The target was the GrdX protein: MLEGGVPVGLFPFFYVCITNNKDLAECVDDPRLVEGSAISVLTIARDMVHQGWKLVASPLYGNFKPAQQPYRTLILSRRDENTQISADSYSLELIESAMNIFRECEIKRIPGDMPDQIDSDYKYVDFALMEDTLRECGILRCDLHRCTRG

The starting antibody Fv, with heavy (H:) and light (L:) chains each numbered sequentially, was: VH: EVQLLESGGGVVQPGGSLRLSCAASGFSFSLFRMNWVRQAPGRGLEWVSAIQGVSGMTYYADSVKGRFTISRDNSKNTLYLQMNSLRAEDTAVYYCAKNEILRTPTARRQRMAYWGQGTLVTVSS VL: DIVMTQSPLSLPVTPGEPASISCRSSQSLQLSKDVNQLDWYLQKPGQSPQLLIYLASNRFSGVPDRFSGSGSGTDFTLKISRVEAEDVGVYYCMQGYRNPETFGQGTRLEIK

Computed backbone of the complex, before any changes:
């Protein structure tokens, strides 16, 4: 199961964090900030899996339905730039399943198209759900409030 | 063995432009954050700019933002710093620096670890 | 920007004696119990900077064990248990907690 784990015994891993959450992106090393929706984040992640990257955690995290959370954050890993010649099929299955769920939902909240406090709350919840995983991967630089204050 | 060699320094008038290069070897260049750090004559170190390995996201010190552009060419293993609208206070030795994955008993982090020899930029009339 | 303040700025020492350099940050650099985003560098005369201590207390490869780092949060210390002639140069602390990354002013260690 992807949740809760970085693979044991395969060091070093390189990580990239793909997110549409600008606040989260300021707190991590090697963020890939995506303009747009959660579908856009999933699409970029899928393309990177085809380039030899693997999912670290489930793209359907937390207890929120897709329509209730405008922000999505995925972490991909690999060992070296030429380690694979074929895409990880399990990662693709998880991403494609998540994309289908997001496409079938009516999206009611769009990043940047909501009151500022509500937008800030969604960004914070997304960070809070991902914080432990980011910390375990070694790419978290700082606490959200300290990074975004300045 | 990690090697970093800066070039492109020289004398330029205020308002002029200059492009610095850093030739890198001995590591998978495309995967590591790279930095520019400068040191004015007789002064301390000042971090100038960084570019992430995988994402290519860039960061700048406020003193250079809007005037300097960091970039990388992964096919040539080369880091660049395009410096425009140069000012006298930009006079410094400019160092290229590579992050490295370093470990503690409880953590694994990239830290700025390897430095080139520097290249001198002098901005004077 | 996180301001890094070193003291002393000049540190004359007798060879064989200990030395201690303080670094204080304007905000906490602590990410977790054992992780502080603070590094120490040495610039010997005429040379590029070199990493000494990373993440507050870990010696970089090839650094002698007479160098040690300690501290957490906002207060950090670099110690040299017995100063040798080769240790002369300028010592810098640097925070990697937030962009822009920032250095202290430097501490010049000299033989008296």

All structures and binding outcomes described here came from computation, and none was measured.

## Design 1: H:Val54 to Ile

With H:Val54 to Ile, the prediction was that the binder might well bind just as before. Both residues at this CDR-H2 position rested against target Val16, Asp30 and Trp53 and made a backbone hydrogen bond to Asp30. The extra carbon found no new partner, and the starting design remained the parent sequence.

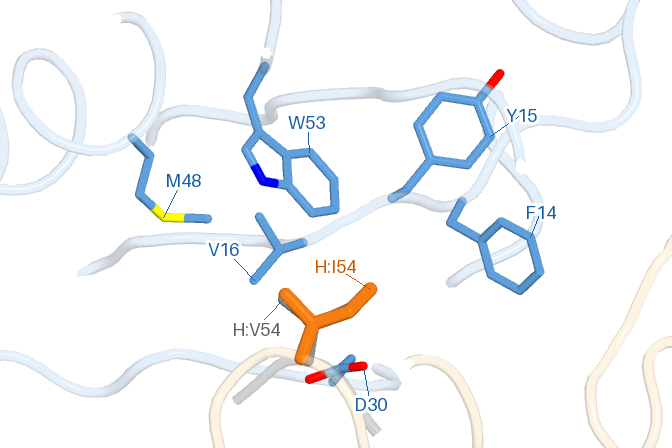
H:Val54 (gray) to Ile (orange), with target Val16, Asp30 and Trp53 in blue. Throughout, dashed lines are the polar contacts of just the one model drawn; the text goes by what most predictions agree on, which may be fewer bonds.

## Design 2: H:Gln52 to Ser

For predicted binding, H:Gln52 to Ser was beneficial. In CDR-H2, glutamine had touched target Asp30 and Pro31, whereas serine touched only Asp30. Elsewhere, H:Arg109 gained a salt bridge to target Asp29, so the benefit may have been indirect. This design became the parent sequence.

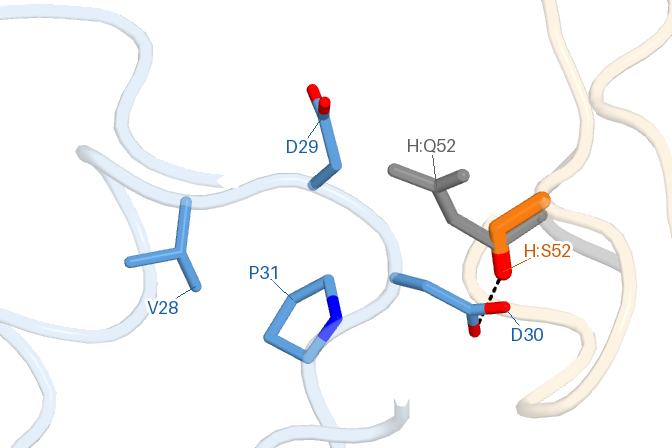
H:Gln52 to Ser, with target Asp29, Asp30 and Pro31.

## Design 3: H:Ser28 to Leu and H:Arg109 to Lys

H:Ser28 to Leu with H:Arg109 to Lys likely made the modelled binder looser than the parent sequence. Leucine in CDR-H1 could not keep serine's hydrogen bond to target Asp80. Lysine in CDR-H3 preserved the salt bridge to target Asp29 but bonded to the backbone of Leu140 instead of Gly138. Either mutation could have been responsible, and both were dropped.

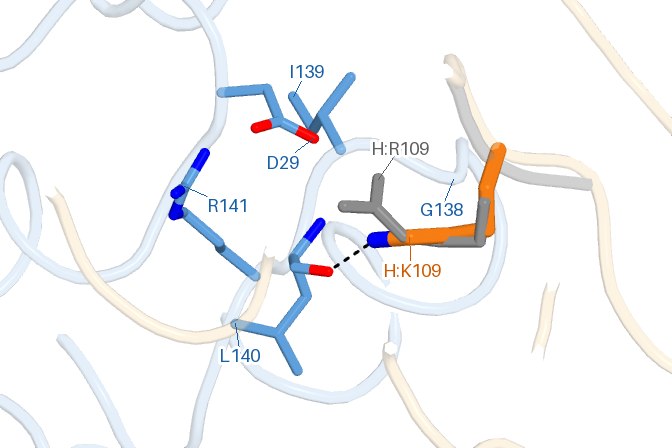
H:Arg109 to Lys, with target Asp29, Gly138 and Leu140.

## Design 4: H:Arg103 to Met

With H:Arg103 to Met, the binder was expected to bind much as before. Neither side chain held a stable contact with the target, which probably explained why this CDR-H3 charge was dispensable. The parent sequence was retained.

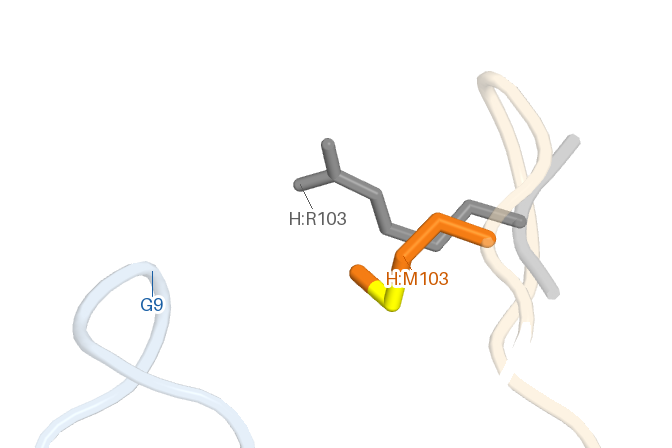
H:Arg103 to Met, with target Gly9.

## Design 5: H:Arg108 to Lys

For computed binding, H:Arg108 to Lys was neutral. The CDR-H3 arginine had hydrogen-bonded to the target backbone at Phe13 and Cys137 and leaned on Tyr15, while lysine only grazed that area. Those bonds therefore seemed less important than they looked, although arginine stayed.

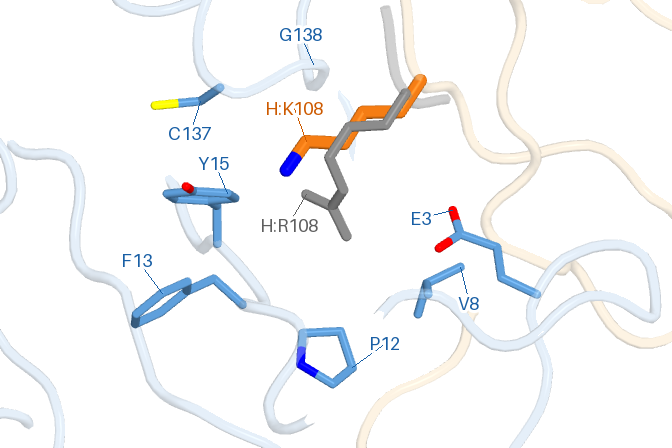
H:Arg108 to Lys, with target Phe13, Tyr15 and Cys137.

## Design 6: L:Gly96 to Asn

L:Gly96 to Asn likely gave a looser binder in the model. Asparagine kept the CDR-L3 backbone hydrogen bond to target Arg141 and added another through its side chain, but H:Val54 lost its backbone bond to target Asp30. Fitting a side chain where glycine had none may have shifted the binder, and the mutation was discarded.

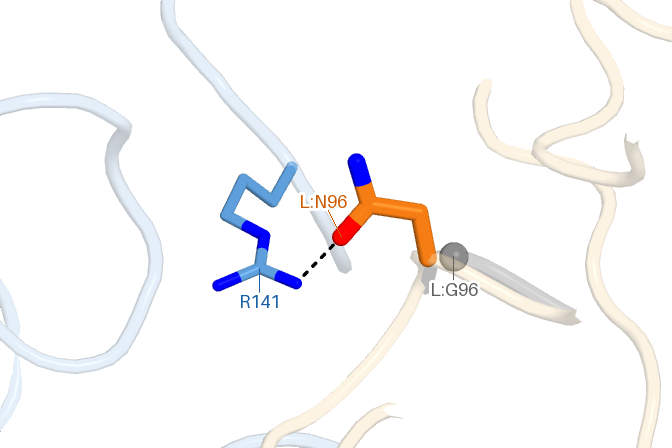
L:Gly96 to Asn, with target Arg141.

## Design 7: H:Leu31 to Thr

With H:Leu31 to Thr, predicted binding stayed about the same. The CDR-H1 leucine had contacted target Phe14 and Asp80, and the smaller threonine kept only Phe14. That contact was apparently enough to match the parent sequence, which was left unchanged.

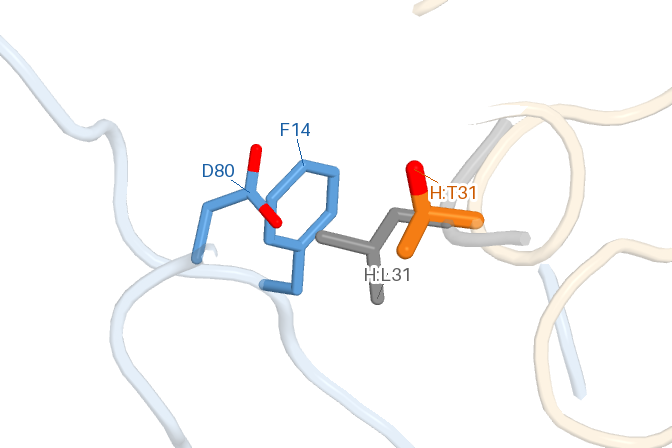
H:Leu31 to Thr, with target Phe14 and Asp80.

## Design 8: L:Asn99 to Lys

For modelled binding, L:Asn99 to Lys was detrimental. Asparagine in CDR-L3 had only brushed target Arg141, whereas lysine lay against it. Bringing two positive groups together may have been costly, and heavy-chain hydrogen bonds to target Asp30 and Cys137 also disappeared. Asparagine was kept.

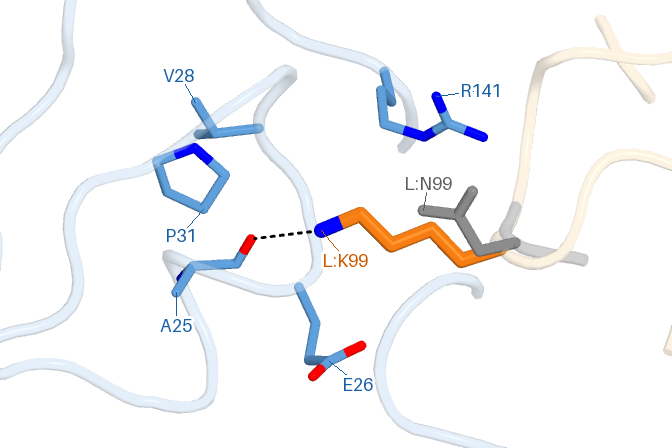
L:Asn99 to Lys, with target Glu26, Val28 and Arg141.

## Design 9: H:Arg103 to Lys

H:Arg103 to Lys likely left the computed binding neither tighter nor looser. Arginine had lacked a consistent partner, and lysine merely skimmed target Gly4, Val6 and Val8. Like methionine earlier, it suggested a tolerant position and was not carried forward.

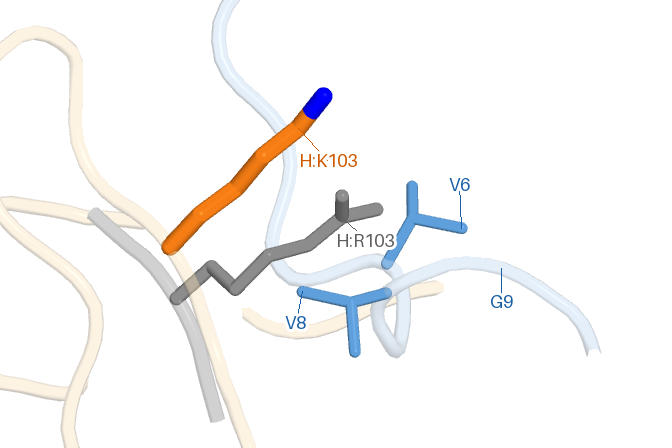
H:Arg103 to Lys, with target Val6, Val8 and Gly9.

## Design 10: L:Gln37 to Trp

With L:Gln37 to Trp, the binder was predicted to bind far less avidly. The CDR-L1 glutamine had hydrogen-bonded to the backbone of target Arg141. The mutant could not be placed reliably on the target, so crowding by the bulky indole was only a plausible explanation. The mutation was rejected.

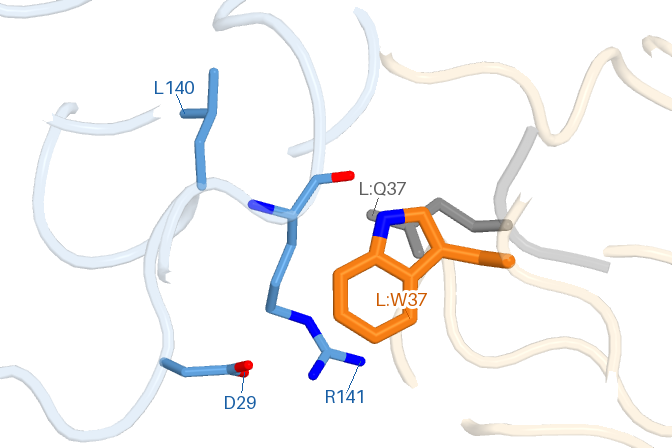
L:Gln37 to Trp, with target Asp29, Leu140 and Arg141.

## Design 11: H:Arg108 to Leu and L:Tyr97 to Phe

For predicted binding, H:Arg108 to Leu with L:Tyr97 to Phe was strongly detrimental. Leucine traded arginine's bonds to target Phe13 and Cys137 for contact with Pro12. Phenylalanine in CDR-L3 still met target Cys142 and Arg146 but lacked the hydroxyl that had bonded to the Asp143 backbone. The salt bridge from H:Arg109 to target Asp29 also vanished. These polar losses may have added up, but the two mutations' effects could not be separated, and neither was kept.

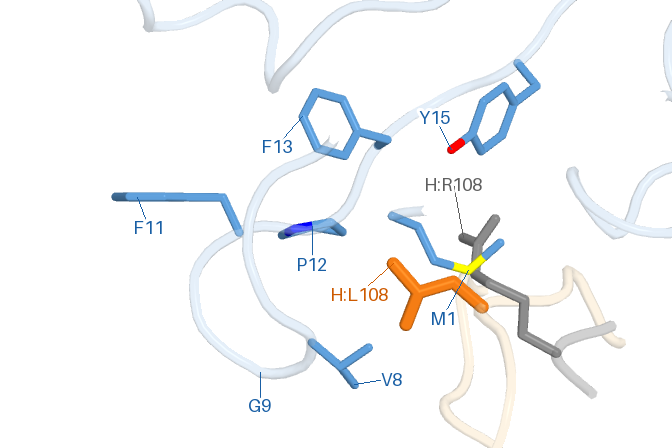
H:Arg108 to Leu, with target Pro12, Phe13 and Tyr15.

## Design 12: L:Ser32 to Leu

L:Ser32 to Leu likely loosened the modelled binding. Serine in CDR-L1 had scarcely reached target Arg135, while leucine pressed against it. A nonpolar side chain offered that charged residue no hydrogen bond, perhaps making the closer contact unfavorable. The parent sequence stood.

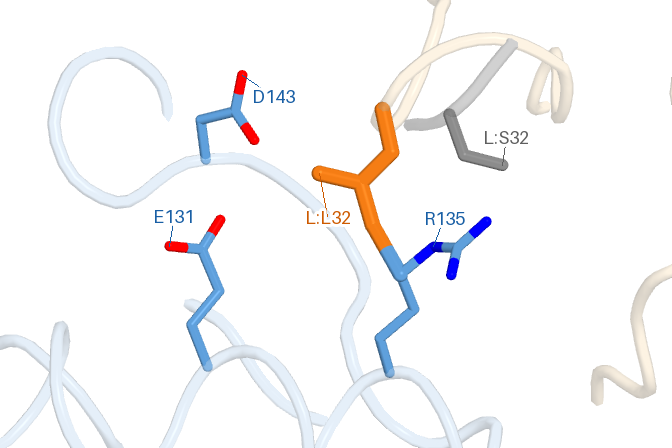
L:Ser32 to Leu, with target Glu131, Arg135 and Asp143.

## Design 13: H:Arg33 to Trp

With H:Arg33 to Trp, the binder was expected to bind much less avidly. The CDR-H1 arginine had sat near target Arg141, an apparent repulsion, yet its replacement yielded no trustworthy bound structure. Tryptophan may have been too bulky, although there were no contacts to confirm this. Arginine remained.

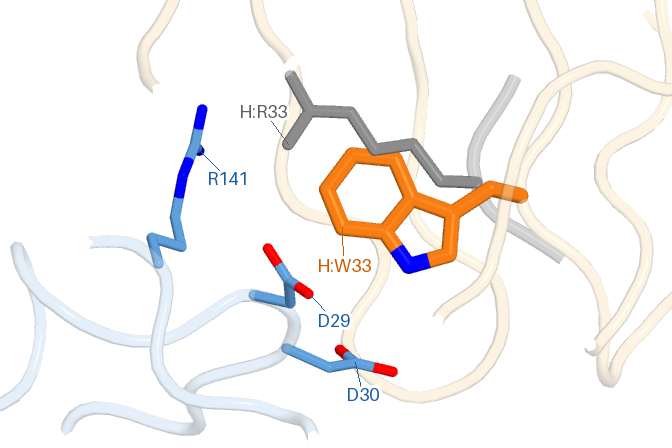
H:Arg33 to Trp, with target Asp29, Asp30 and Arg141.

## Design 14: H:Leu31 to Phe

For computed binding, H:Leu31 to Phe was beneficial. Phenylalanine kept leucine's contacts with target Phe14 and Asp80 and extended to Trp53, Arg78 and Glu81. Its broad aromatic ring probably covered surface that neither leucine nor threonine could fill. This design became the parent sequence.

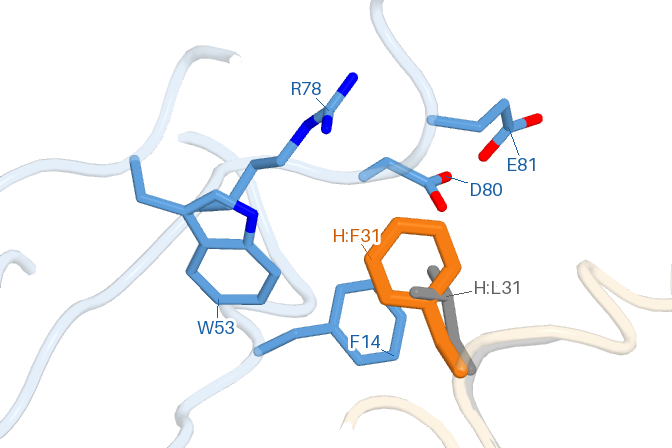
H:Leu31 to Phe, with target Phe14, Trp53, Arg78, Asp80 and Glu81.

## Design 15: H:Ser52 to Tyr and L:Ser32 to Gln

H:Ser52 to Tyr with L:Ser32 to Gln likely made a tighter binder, according to the prediction. Tyrosine spread from serine's lone contact, target Asp30, to Asp29 and Pro31, and hydrogen-bonded to Asp29. Glutamine lay against target Arg135 and supplied the hydrogen bond that leucine could not. Either or both may have helped, and both entered the parent sequence.

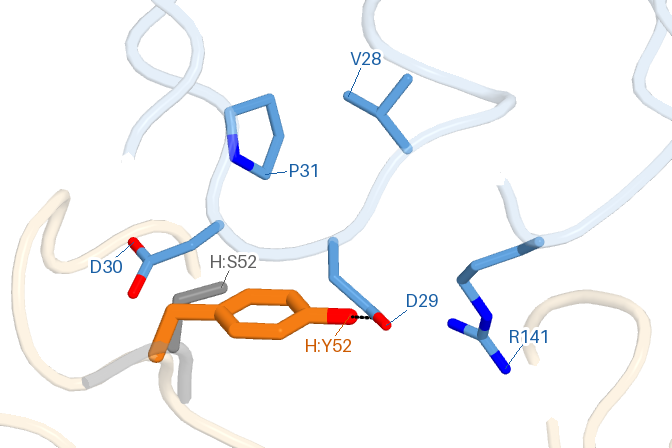
H:Ser52 to Tyr, with target Asp29, Asp30 and Pro31.

## Design 16: H:Tyr52 to Glu

With H:Tyr52 to Glu, the model suggested that the binder might well bind as before. Glutamate lost the bond to target Asp29 but still touched Asp30 and Pro31, and a new bond to the Asp30 backbone perhaps offset their like charges. The aromatic ring thus appeared inessential, although tyrosine was retained.

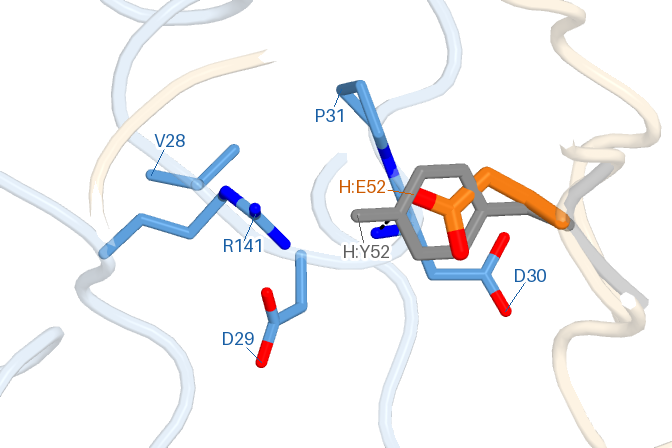
H:Tyr52 to Glu, with target Asp29, Asp30 and Pro31.

## Design 17: H:Ser28 to Ile and L:Arg98 to Ser

For predicted binding, H:Ser28 to Ile with L:Arg98 to Ser was severely detrimental. Isoleucine touched target Asp80 instead of Glu81. In CDR-L3, serine replaced arginine's faint contacts with firmer packing against target Cys147 and a hydrogen bond to Thr148. However, L:Gln30 and L:Tyr97 both lost hydrogen bonds to target Arg146, which may have outweighed those gains. Neither mutation was tested alone, and neither was adopted.

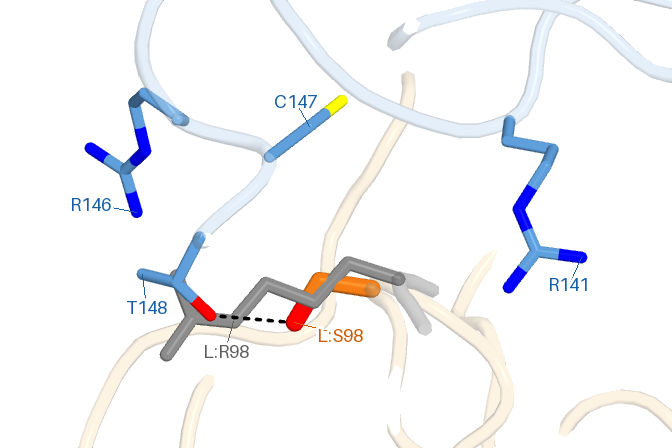
L:Arg98 to Ser, with target Arg146, Cys147 and Thr148.

## The final design and the target's preferences

The best sequence was that of Design 15: VH: EVQLLESGGGVVQPGGSLRLSCAASGFSFSFFRMNWVRQAPGRGLEWVSAIYGVSGMTYYADSVKGRFTISRDNSKNTLYLQMNSLRAEDTAVYYCAKNEILRTPTARRQRMAYWGQGTLVTVSS VL: DIVMTQSPLSLPVTPGEPASISCRSSQSLQLQKDVNQLDWYLQKPGQSPQLLIYLASNRFSGVPDRFSGSGSGTDFTLKISRVEAEDVGVYYCMQGYRNPETFGQGTRLEIK

It carried H:Leu31 to Phe, H:Gln52 to Tyr and L:Ser32 to Gln. It was predicted to bind far better than the starting design, and its interface was modelled with confidence.

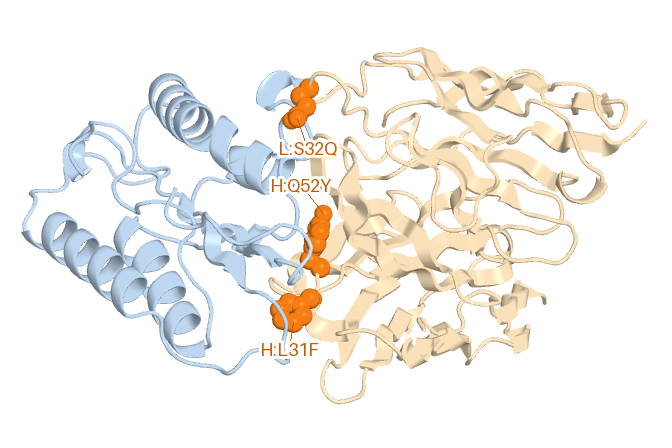
The final complex, with the target pale blue, the binder pale orange and the mutated side chains as orange spheres.

On the heavy chain, the predictions favored an aromatic H:Phe31 against target Phe14 and Trp53. Along target Asp29 to Pro31, they favored a side chain at H:52 that both packed and hydrogen-bonded, with tyrosine and glutamate comparable. H:Val54 and H:Ser55 completed that patch, while H:103 tolerated both replacements tried.

On the light chain, the favored design gave the target's arginines polar partners. L:Gln32 bonded to Arg135, L:Gln37 and the acidic L:Glu101 engaged Arg141, and L:Gln30 and L:Tyr97 held Arg146.

The predictions disfavored added bulk or positive charge around target Arg141, namely tryptophan at H:33 or L:37, asparagine at L:96 and lysine at L:99. They also disfavored leucine at L:32. Nonpolar replacements at H:28, H:108 and L:97, and serine at L:98, were suspect too, although each was tried only in a pair.